Minibinder mutants against a putative O-methyltransferase

The target is a putative O-methyltransferase from Campylobacterales.

Target sequence: MSKTVFYQPSSGYRYNSDTLFLWDFISKSRVSGNVLDVGSGSGVLGVLLKRDFPKTELHSAEKQEIFQELTKRNSEINGVENRVFSGDFTEIDFGIQFDLIVSNPPFYNPAVIQSKDTVLNTARYSQHLPIDKFFKKVARILKERGRFIFCYDVKEFVNLGIELEKNRLKIERIRFVYPKEEKNSSLIMIETRKGSKSALKVEPPLINFSDEVEEIYKKANTYTLNF

Starting binder: SKEEEKRLEKELREVFRKHARRLRKKLSSPEAKKELDRIRDSPAYGEDFFEFAERFYGEKERKAAISELFDEELEVIFRYKN

Backbone model:
């Protein structure tokens, strides 16, 4: 079985284990129809979904030109069709609505922004999306009963819940990720559905360095080329 | 294997160096030529090339330059993937 190959920058933002955890979490839902990867970065999330669910119509949105190009090229390297939209997600007119919207948005981290030389390189790849604008746009372009699945800093969970409810994005499934068994969770993965009446399911924890995580890496079967 | 991956990365760097030399001959700006010379051996040459292209090209020229480099690298990557 050949690996799925991705270019990414040698420095600055790189996809991480969070992207693979999110891909696995999404894969346990229904993945079909028009799919949008918001803030695609190097395109890892979308490409893996299209690889595993080839009947989907994959789209990506990316504001930064370098990541627009990386998403396109990583799609091409892996033989994946991917419609890439350029610009600020909240302002793009996609012309269609989506069955599934997914995102691993960059976490807001002031420490990454503090050095002028480092800030220039890192800031080009770190994109802040205000949660209220983000969710409002998602709700507007998501089909009725469409799904929005994403991950975020667990510390923001209460605020995320408030903003999702404001936009009729009902949380149906969550999973907490732990850096190890004895530590507090660091990441939450959330599945919502527009117009849902279903009760919330909280899945068992995903613990890093576990057999489950090793199986996720094996299934992902990825190789990274740095440039 | 790790040896094949290291050869791939070395070959991709040589593709970039050749591309940068060809591009340098086409440029008239001494400032652009100096910047290409700096990034040719940069450990982050891909990022630096994107920044170079944003700084020194209009939109169409930038897209063509980036596309040409990736097309050449794609040929090398396909040999490795198979």
């Amino acid at each position: 079985m050949s690996k799925t190959v991705f270019y990414q920058p040698s420095s600055g933002y790189r996809y991480n284990s969070d992207t693979l955890f999110l891909w696995d979490f999404i894969s346990k839902s229904r993945v079909s129809g028009n799919v949008l990867d918001v803030g695609s970065g190097s395109g890892v999330l979308g490409v893996l979904l299209k690889r595993d669910f080839p009947k989907t119509e994959l789209h990506s949105a990316e504001k930064q030109e370098i990541f627009q190009e990386l998403t396109k090229r990583n799609s091409e390297i892996n033989g994946v069709e991917n419609r890439v939209f350029s610009g600020d997600f909240t302002e793009i007119d996609f012309g269609i609505q989506f069955d599934l919207i997914v995102s691993n948005p960059p976490f807001y981290n002031p420490a990454v922004i503090q050095s002028k030389d480092t800030v220039l390189n890192t800031a080009r790849y770190s994109q802040h999306l205000p949660i209220d604008k983000f969710f409002k746009k998602v709700a507007r372009i998501l089909k009725e009963r469409g799904r929005f699945i994403f991950c975020y800093d667990v510390k923001e969970f209460v605020n995320l819940g408030i903003e999702l409810e404001k936009n009729r994005l009902k949380i149906e499934r969550i999973r907490f990720v732990y850096p190890k068994e004895e530590k507090n969770s660091s990441l939450i993965m959330i599945e919502t559905r527009k117009g849902s009446k279903s009760a919330l399911k909280v899945e068992p924890p995903l613990i890093n360095f576990s057999d489950e995580v090793e199986e996720i890496y094996k299934k992902a079967n990825t190789y990274t080329l740095n440039f | 294997s790790k040896e094949e991956e290291k050869r791939l990365e070395k070959e991709l760097r040589e593709v970039f160096r050749k591309h940068a030399r060809r591009l340098r001959k086409k440029l008239s700006s001494p400032e652009a030529k100096k910047e290409l010379d700096r990034i040719r051996d940069s450990p982050a040459y891909g990022e630096d090339f994107f920044e170079f292209a944003e700084r020194f090209y209009g939109e169409k020229e930038r897209k063509a330059a980036i596309s040409e480099l990736f097309d050449e690298e794609l040929e090398v990557i396909f040999r490795y993937k198979n």

All structures and binding effects here are computed, so experiments might show something different.

Judged against the starting design, G46A is predicted to diminish binding. The binder's Gly46, in helix 3, grazes the target's Phe227, and the mutant cannot be placed reliably on the target. There may be no room here for even a methyl group.

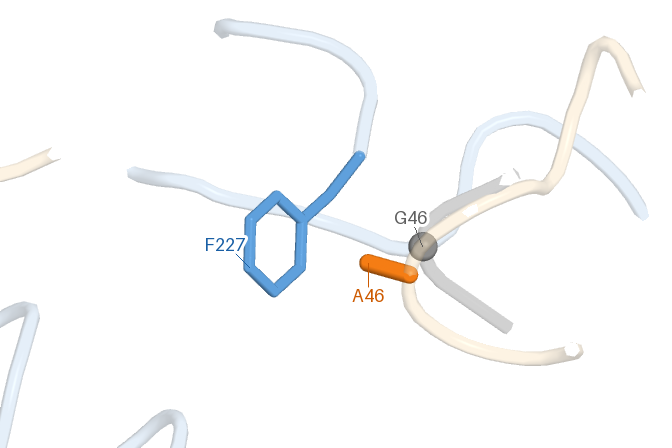
G46A beside the target's Phe227, with the old side chain gray, the new one orange and target residues blue. Each close-up shows one of several predicted models, with close polar atoms joined by dashes; a bond that most other predictions lack is treated as absent in the text.

I77W makes predicted binding weaker. The binder's Ile77, in helix 4, nestles against the target's Tyr7, Ile77 and Leu225. With tryptophan the model finds no dependable arrangement, which suggests that the ring is too bulky for this hydrophobic patch.

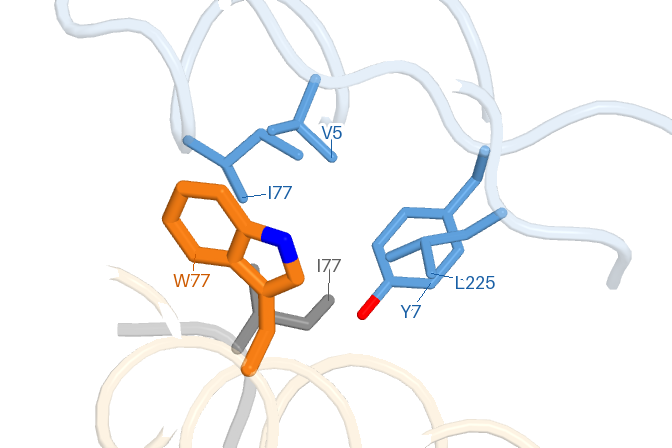
I77W with the target's Val5, Tyr7, Ile77 and Leu225.

For F70D, the model expects binding to fall. Phe70, in binder helix 4, lies against the target's Tyr7 and Arg73. Aspartate could in principle pair with that arginine, but the mutant's placement is uncertain, and losing the ring's packing surface probably costs more.

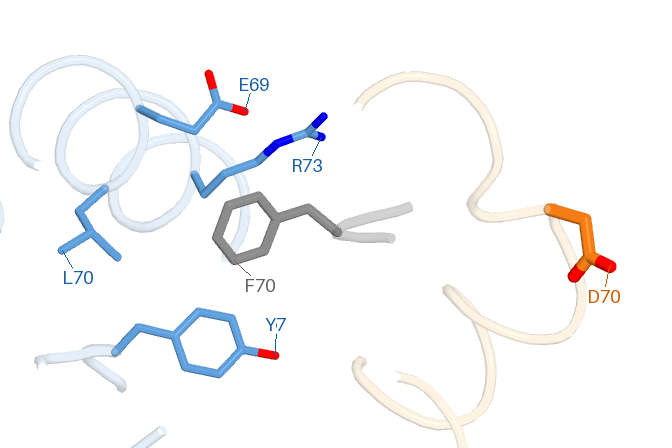
F70D laid onto the earlier design's pose, with the target's Tyr7, Glu69, Leu70 and Arg73.

The I66F mutant is predicted to bind about as tightly as the running best. Either side chain in this helix 4 position rests on the target's Glu69. The binder's Ser67 and Asp71 lose their bonds to the target's Arg73, and its Phe78 leaves the target's Ile77. The contacts do not explain why this costs so little. The swap is not kept.

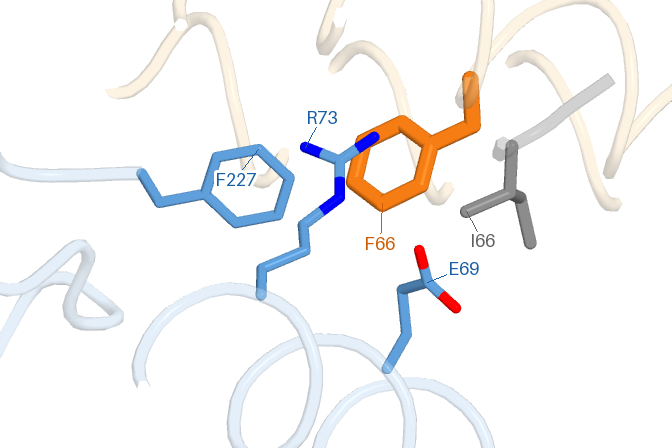
I66F with the target's Glu69, Arg73 and Phe227.

E5D, L8F and R62F together bring a predicted loss in binding. In binder helix 1, Glu5 and Leu8 originally sit against the target's Tyr223 and Leu225 respectively, while Arg62 in helix 4 forms a salt bridge with the target's Glu65. The mutant has no trustworthy placement, and no single swap can be blamed.

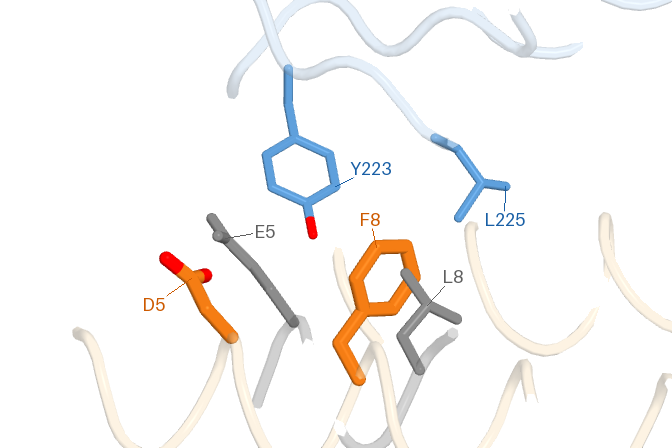
L8F and E5D with the target's Tyr223 and Leu225.

The computed affinity with E5V, G46M and F70W trails that of the running best. The original residues meet the target at Tyr223, at Phe227, and at Tyr7 and Arg73 respectively, and the new contacts are uncertain. Crowding by methionine would agree with G46A, though the other swaps may contribute.

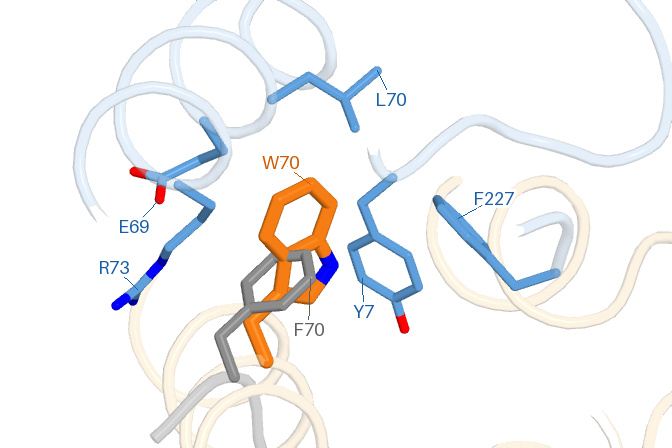
F70W with the target's Tyr7, Glu69, Leu70, Arg73 and Phe227.

Compared with the running best, L8E gives diminished binding in the model. The binder's Leu8 makes a hydrophobic contact with the target's Leu225, and the mutant has no clear docking position. A carboxylate is probably a poor partner for that nonpolar strand residue.

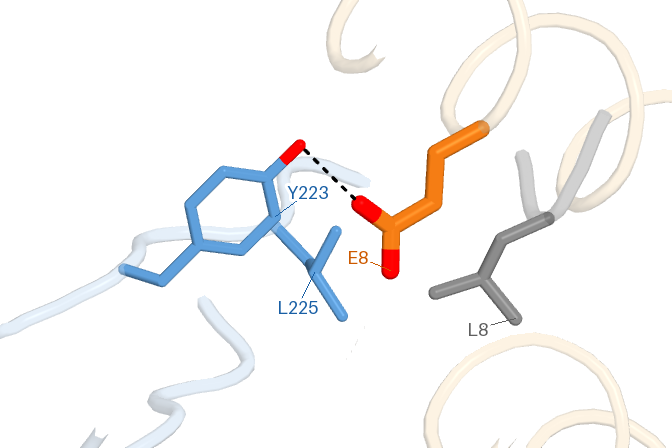
L8E with the target's Tyr223 and Leu225.

E47I, F70Y and F78Q leave predicted binding about the same. In binder helix 3, Glu47 touches the target's Pro9 and hydrogen bonds to Ser11, whereas isoleucine trades that bond for packing against the target's Ile66 and Phe227. The binder's Tyr70 leaves the target's Tyr7 but hydrogen bonds to its Glu76 and Arg73 backbone, and the binder's Gln78 bonds to the backbone of the target's Ile77. The target's Arg73 switches partners from binder Ser67 and Asp71 to Glu73. Gains and losses may cancel, and the set is not kept.

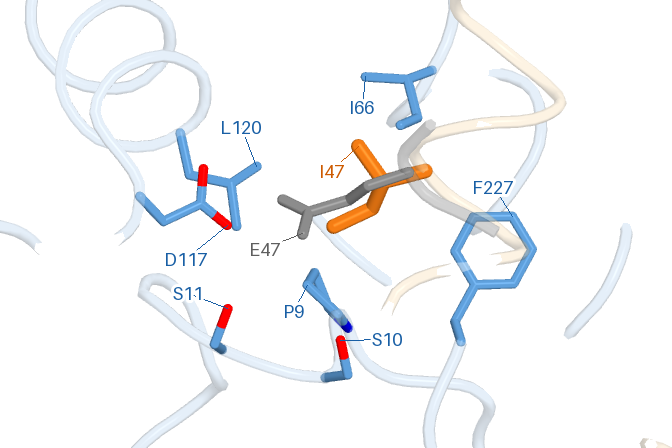
E47I with target residues including Pro9, Ser11, Ile66 and Phe227.

For E5R, P43K and F50L, the model expects binding to hold roughly level. The binder's Arg5 still lies against the target's Tyr223, and loop position 43 still only brushes the target's Ser10. In helix 3, Leu50 retains phenylalanine's contacts with the target's Ile66 and Phe227 but not Glu69. Elsewhere, the binder's Phe70 gains packing while its Lys81 loses a hydrogen bond to the target's Asn78. A smaller hydrophobe seems tolerable in this company, but the running best stands.

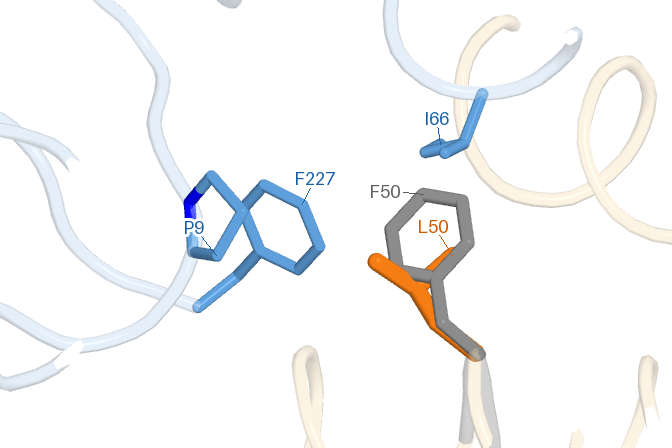
F50L with the target's Pro9, Ile66 and Phe227, the old binder laid onto the new pose.

The E5G mutant is expected to bind about as tightly as the running best. The binder's side-chain packing against the target's Tyr223 gives way to a backbone hydrogen bond with the same residue. The glutamate appears dispensable, though the swap is not carried forward.

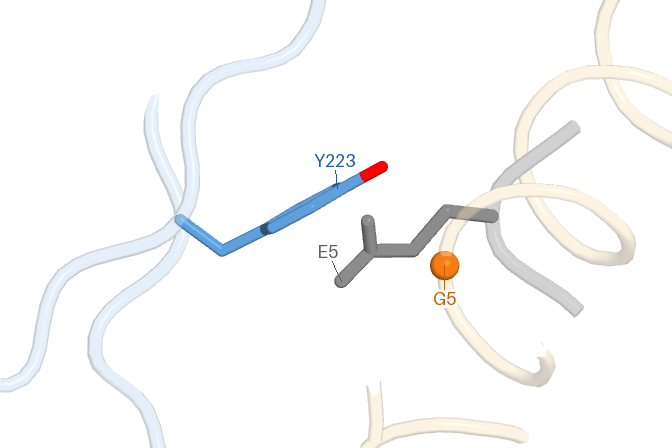
E5G beside the target's Tyr223.

F78Q alone brings a predicted gain and becomes the running best. In binder helix 4, Phe78 leans on the target's Ile77, whereas glutamine hydrogen bonds to that residue's backbone. The binder also gains hydrogen bonds from Glu47 to the target's Ser10 and between the backbones of Tyr80 and the target's Met1. An amide may suit the available backbone at this end of the target's helix, a benefit that E47I and F70Y apparently masked earlier.

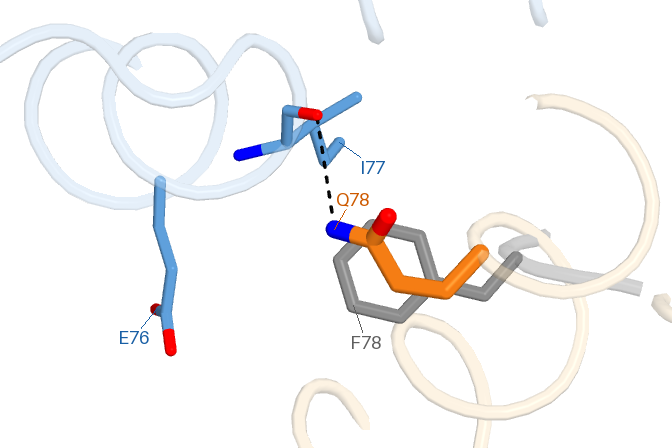
F78Q with the target's Glu76 and Ile77.

The modelled affinity with F52M, E54K and E73R far exceeds that of the running best, and all three are kept. In binder helix 3, position 52 has no lasting target contact before or after, while Lys54 replaces a negative charge near the target's Glu65 and only skims that residue. In helix 4, the binder's new Arg73 preserves glutamate's packing and hydrogen bond with the target's Tyr7 and adds a bond to the backbone of its Asn226. The binder's Leu8 loses contact with the target's Leu225. Relief of repulsion and arginine's longer reach are plausible causes, but no swap is tested alone.

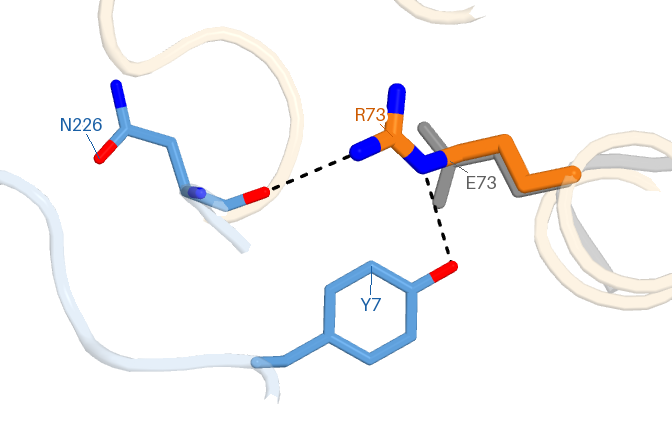
E73R with the target's Tyr7 and Asn226.

Judged against this running best, E47A greatly diminishes predicted binding. Here the binder's Glu47 presses against the target's Pro9 and Phe227 and hydrogen bonds to both the side chain and backbone of Ser10. Alanine makes only glancing contact with the target's Ile66 and Phe227, so the binder probably loses its grip on the Ser10 loop.

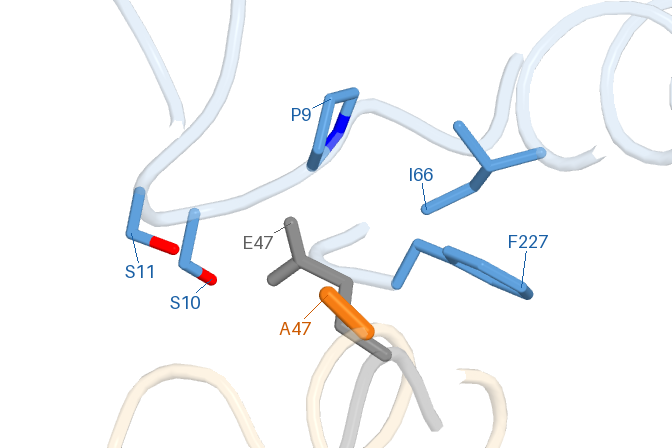
E47A with the target's Pro9, Ser10, Ser11, Ile66 and Phe227.

S67D makes computed binding stronger and is carried forward. In binder helix 4, Ser67 hydrogen bonds to the target's Arg73, while aspartate forms salt bridges with the target's Lys72 and Arg73. Attraction to this basic pair seems to outweigh repulsion from the target's nearby Glu69.

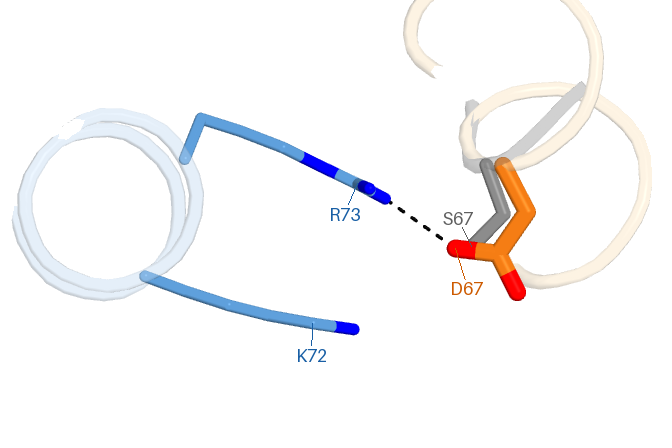
S67D with the target's Lys72 and Arg73.

For E47A, now made alongside Asp67, the model expects binding to stay about level. In this running best, the binder's Glu47 still lies against the target's Pro9 and Phe227, but has a backbone hydrogen bond to Phe227 in place of the Ser10 bonds. Alanine again just grazes the target's Ile66 and Phe227. The swap may cost less because the Ser10 bonds are already absent. Glu47 is retained.

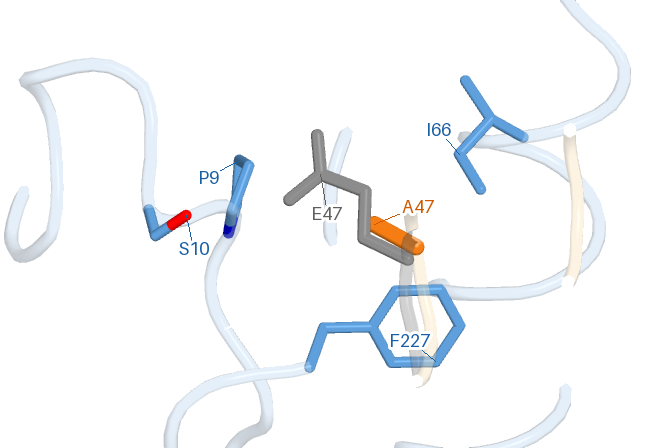
E47A with the target's Pro9, Ser10, Ile66 and Phe227.

The mutant combining K18S, A20V and E47A is predicted to bind less tightly than the running best. Binder positions 18 and 20, in helix 1, make no persistent target contact in either form, and Ala47 again touches only lightly. The binder loses Glu5's salt bridge to the target's Lys3, along with hydrogen bonds from its Arg73 and Tyr80 to the target's Asn226 and Met1. Since E47A alone is tolerated here, the helix 1 swaps may act indirectly, perhaps by shifting the fold.

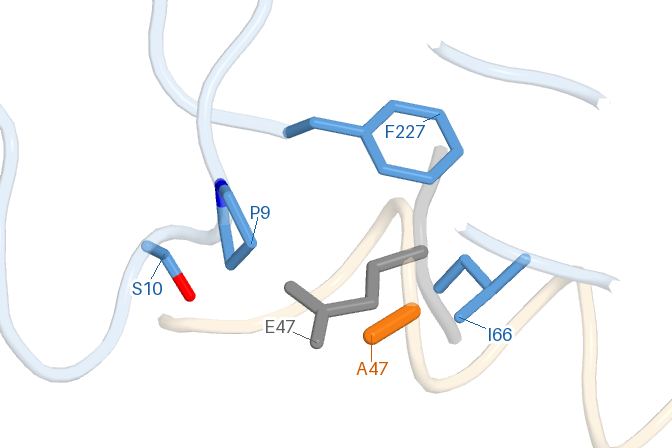
E47A in the triple mutant, with the target's Pro9, Ser10, Ile66 and Phe227.

The best design overall carries F52M, E54K, S67D, E73R and F78Q. It is predicted to bind far better than the start, with a confidently modelled interface.

Final binder: SKEEEKRLEKELREVFRKHARRLRKKLSSPEAKKELDRIRDSPAYGEDFFEMAKRFYGEKERKAAIDELFDERLEVIQRYKN

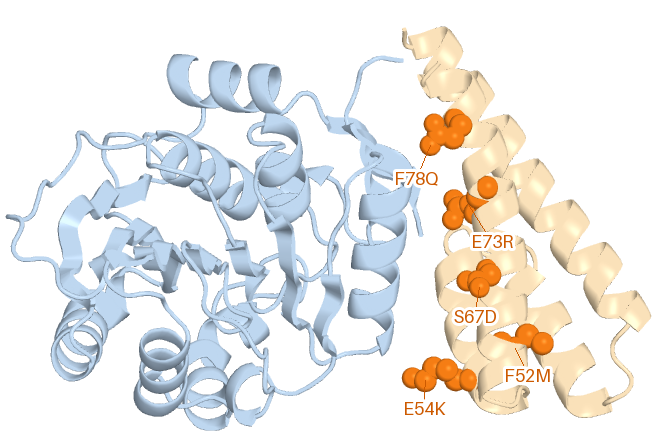
The final complex, with the target pale blue, the binder pale orange and side chains that differ from the start as orange spheres.

The predictions favor a binder whose helix 4 sets Phe70, Leu74 and Ile77 against the surface formed by the target's Tyr7, Ile77, Leu225 and Phe227. Around that core, they favor acids at binder positions 67 and 71 facing the target's basic Lys72 and Arg73 patch, and glutamine at 78 to bond with the target's backbone. Arginine at binder position 73 and lysine at 54 are favored as part of a set with Met52. The binder's Arg62 pairs with the target's Glu65, its Leu12 and Phe50 add packing, and its Glu47 is worth keeping, although its value depends on the surrounding design. Binder position 5 appears tolerant. The predictions argue against adding a side chain at binder position 46, putting an acid at 8 or 70, or placing tryptophan at 77.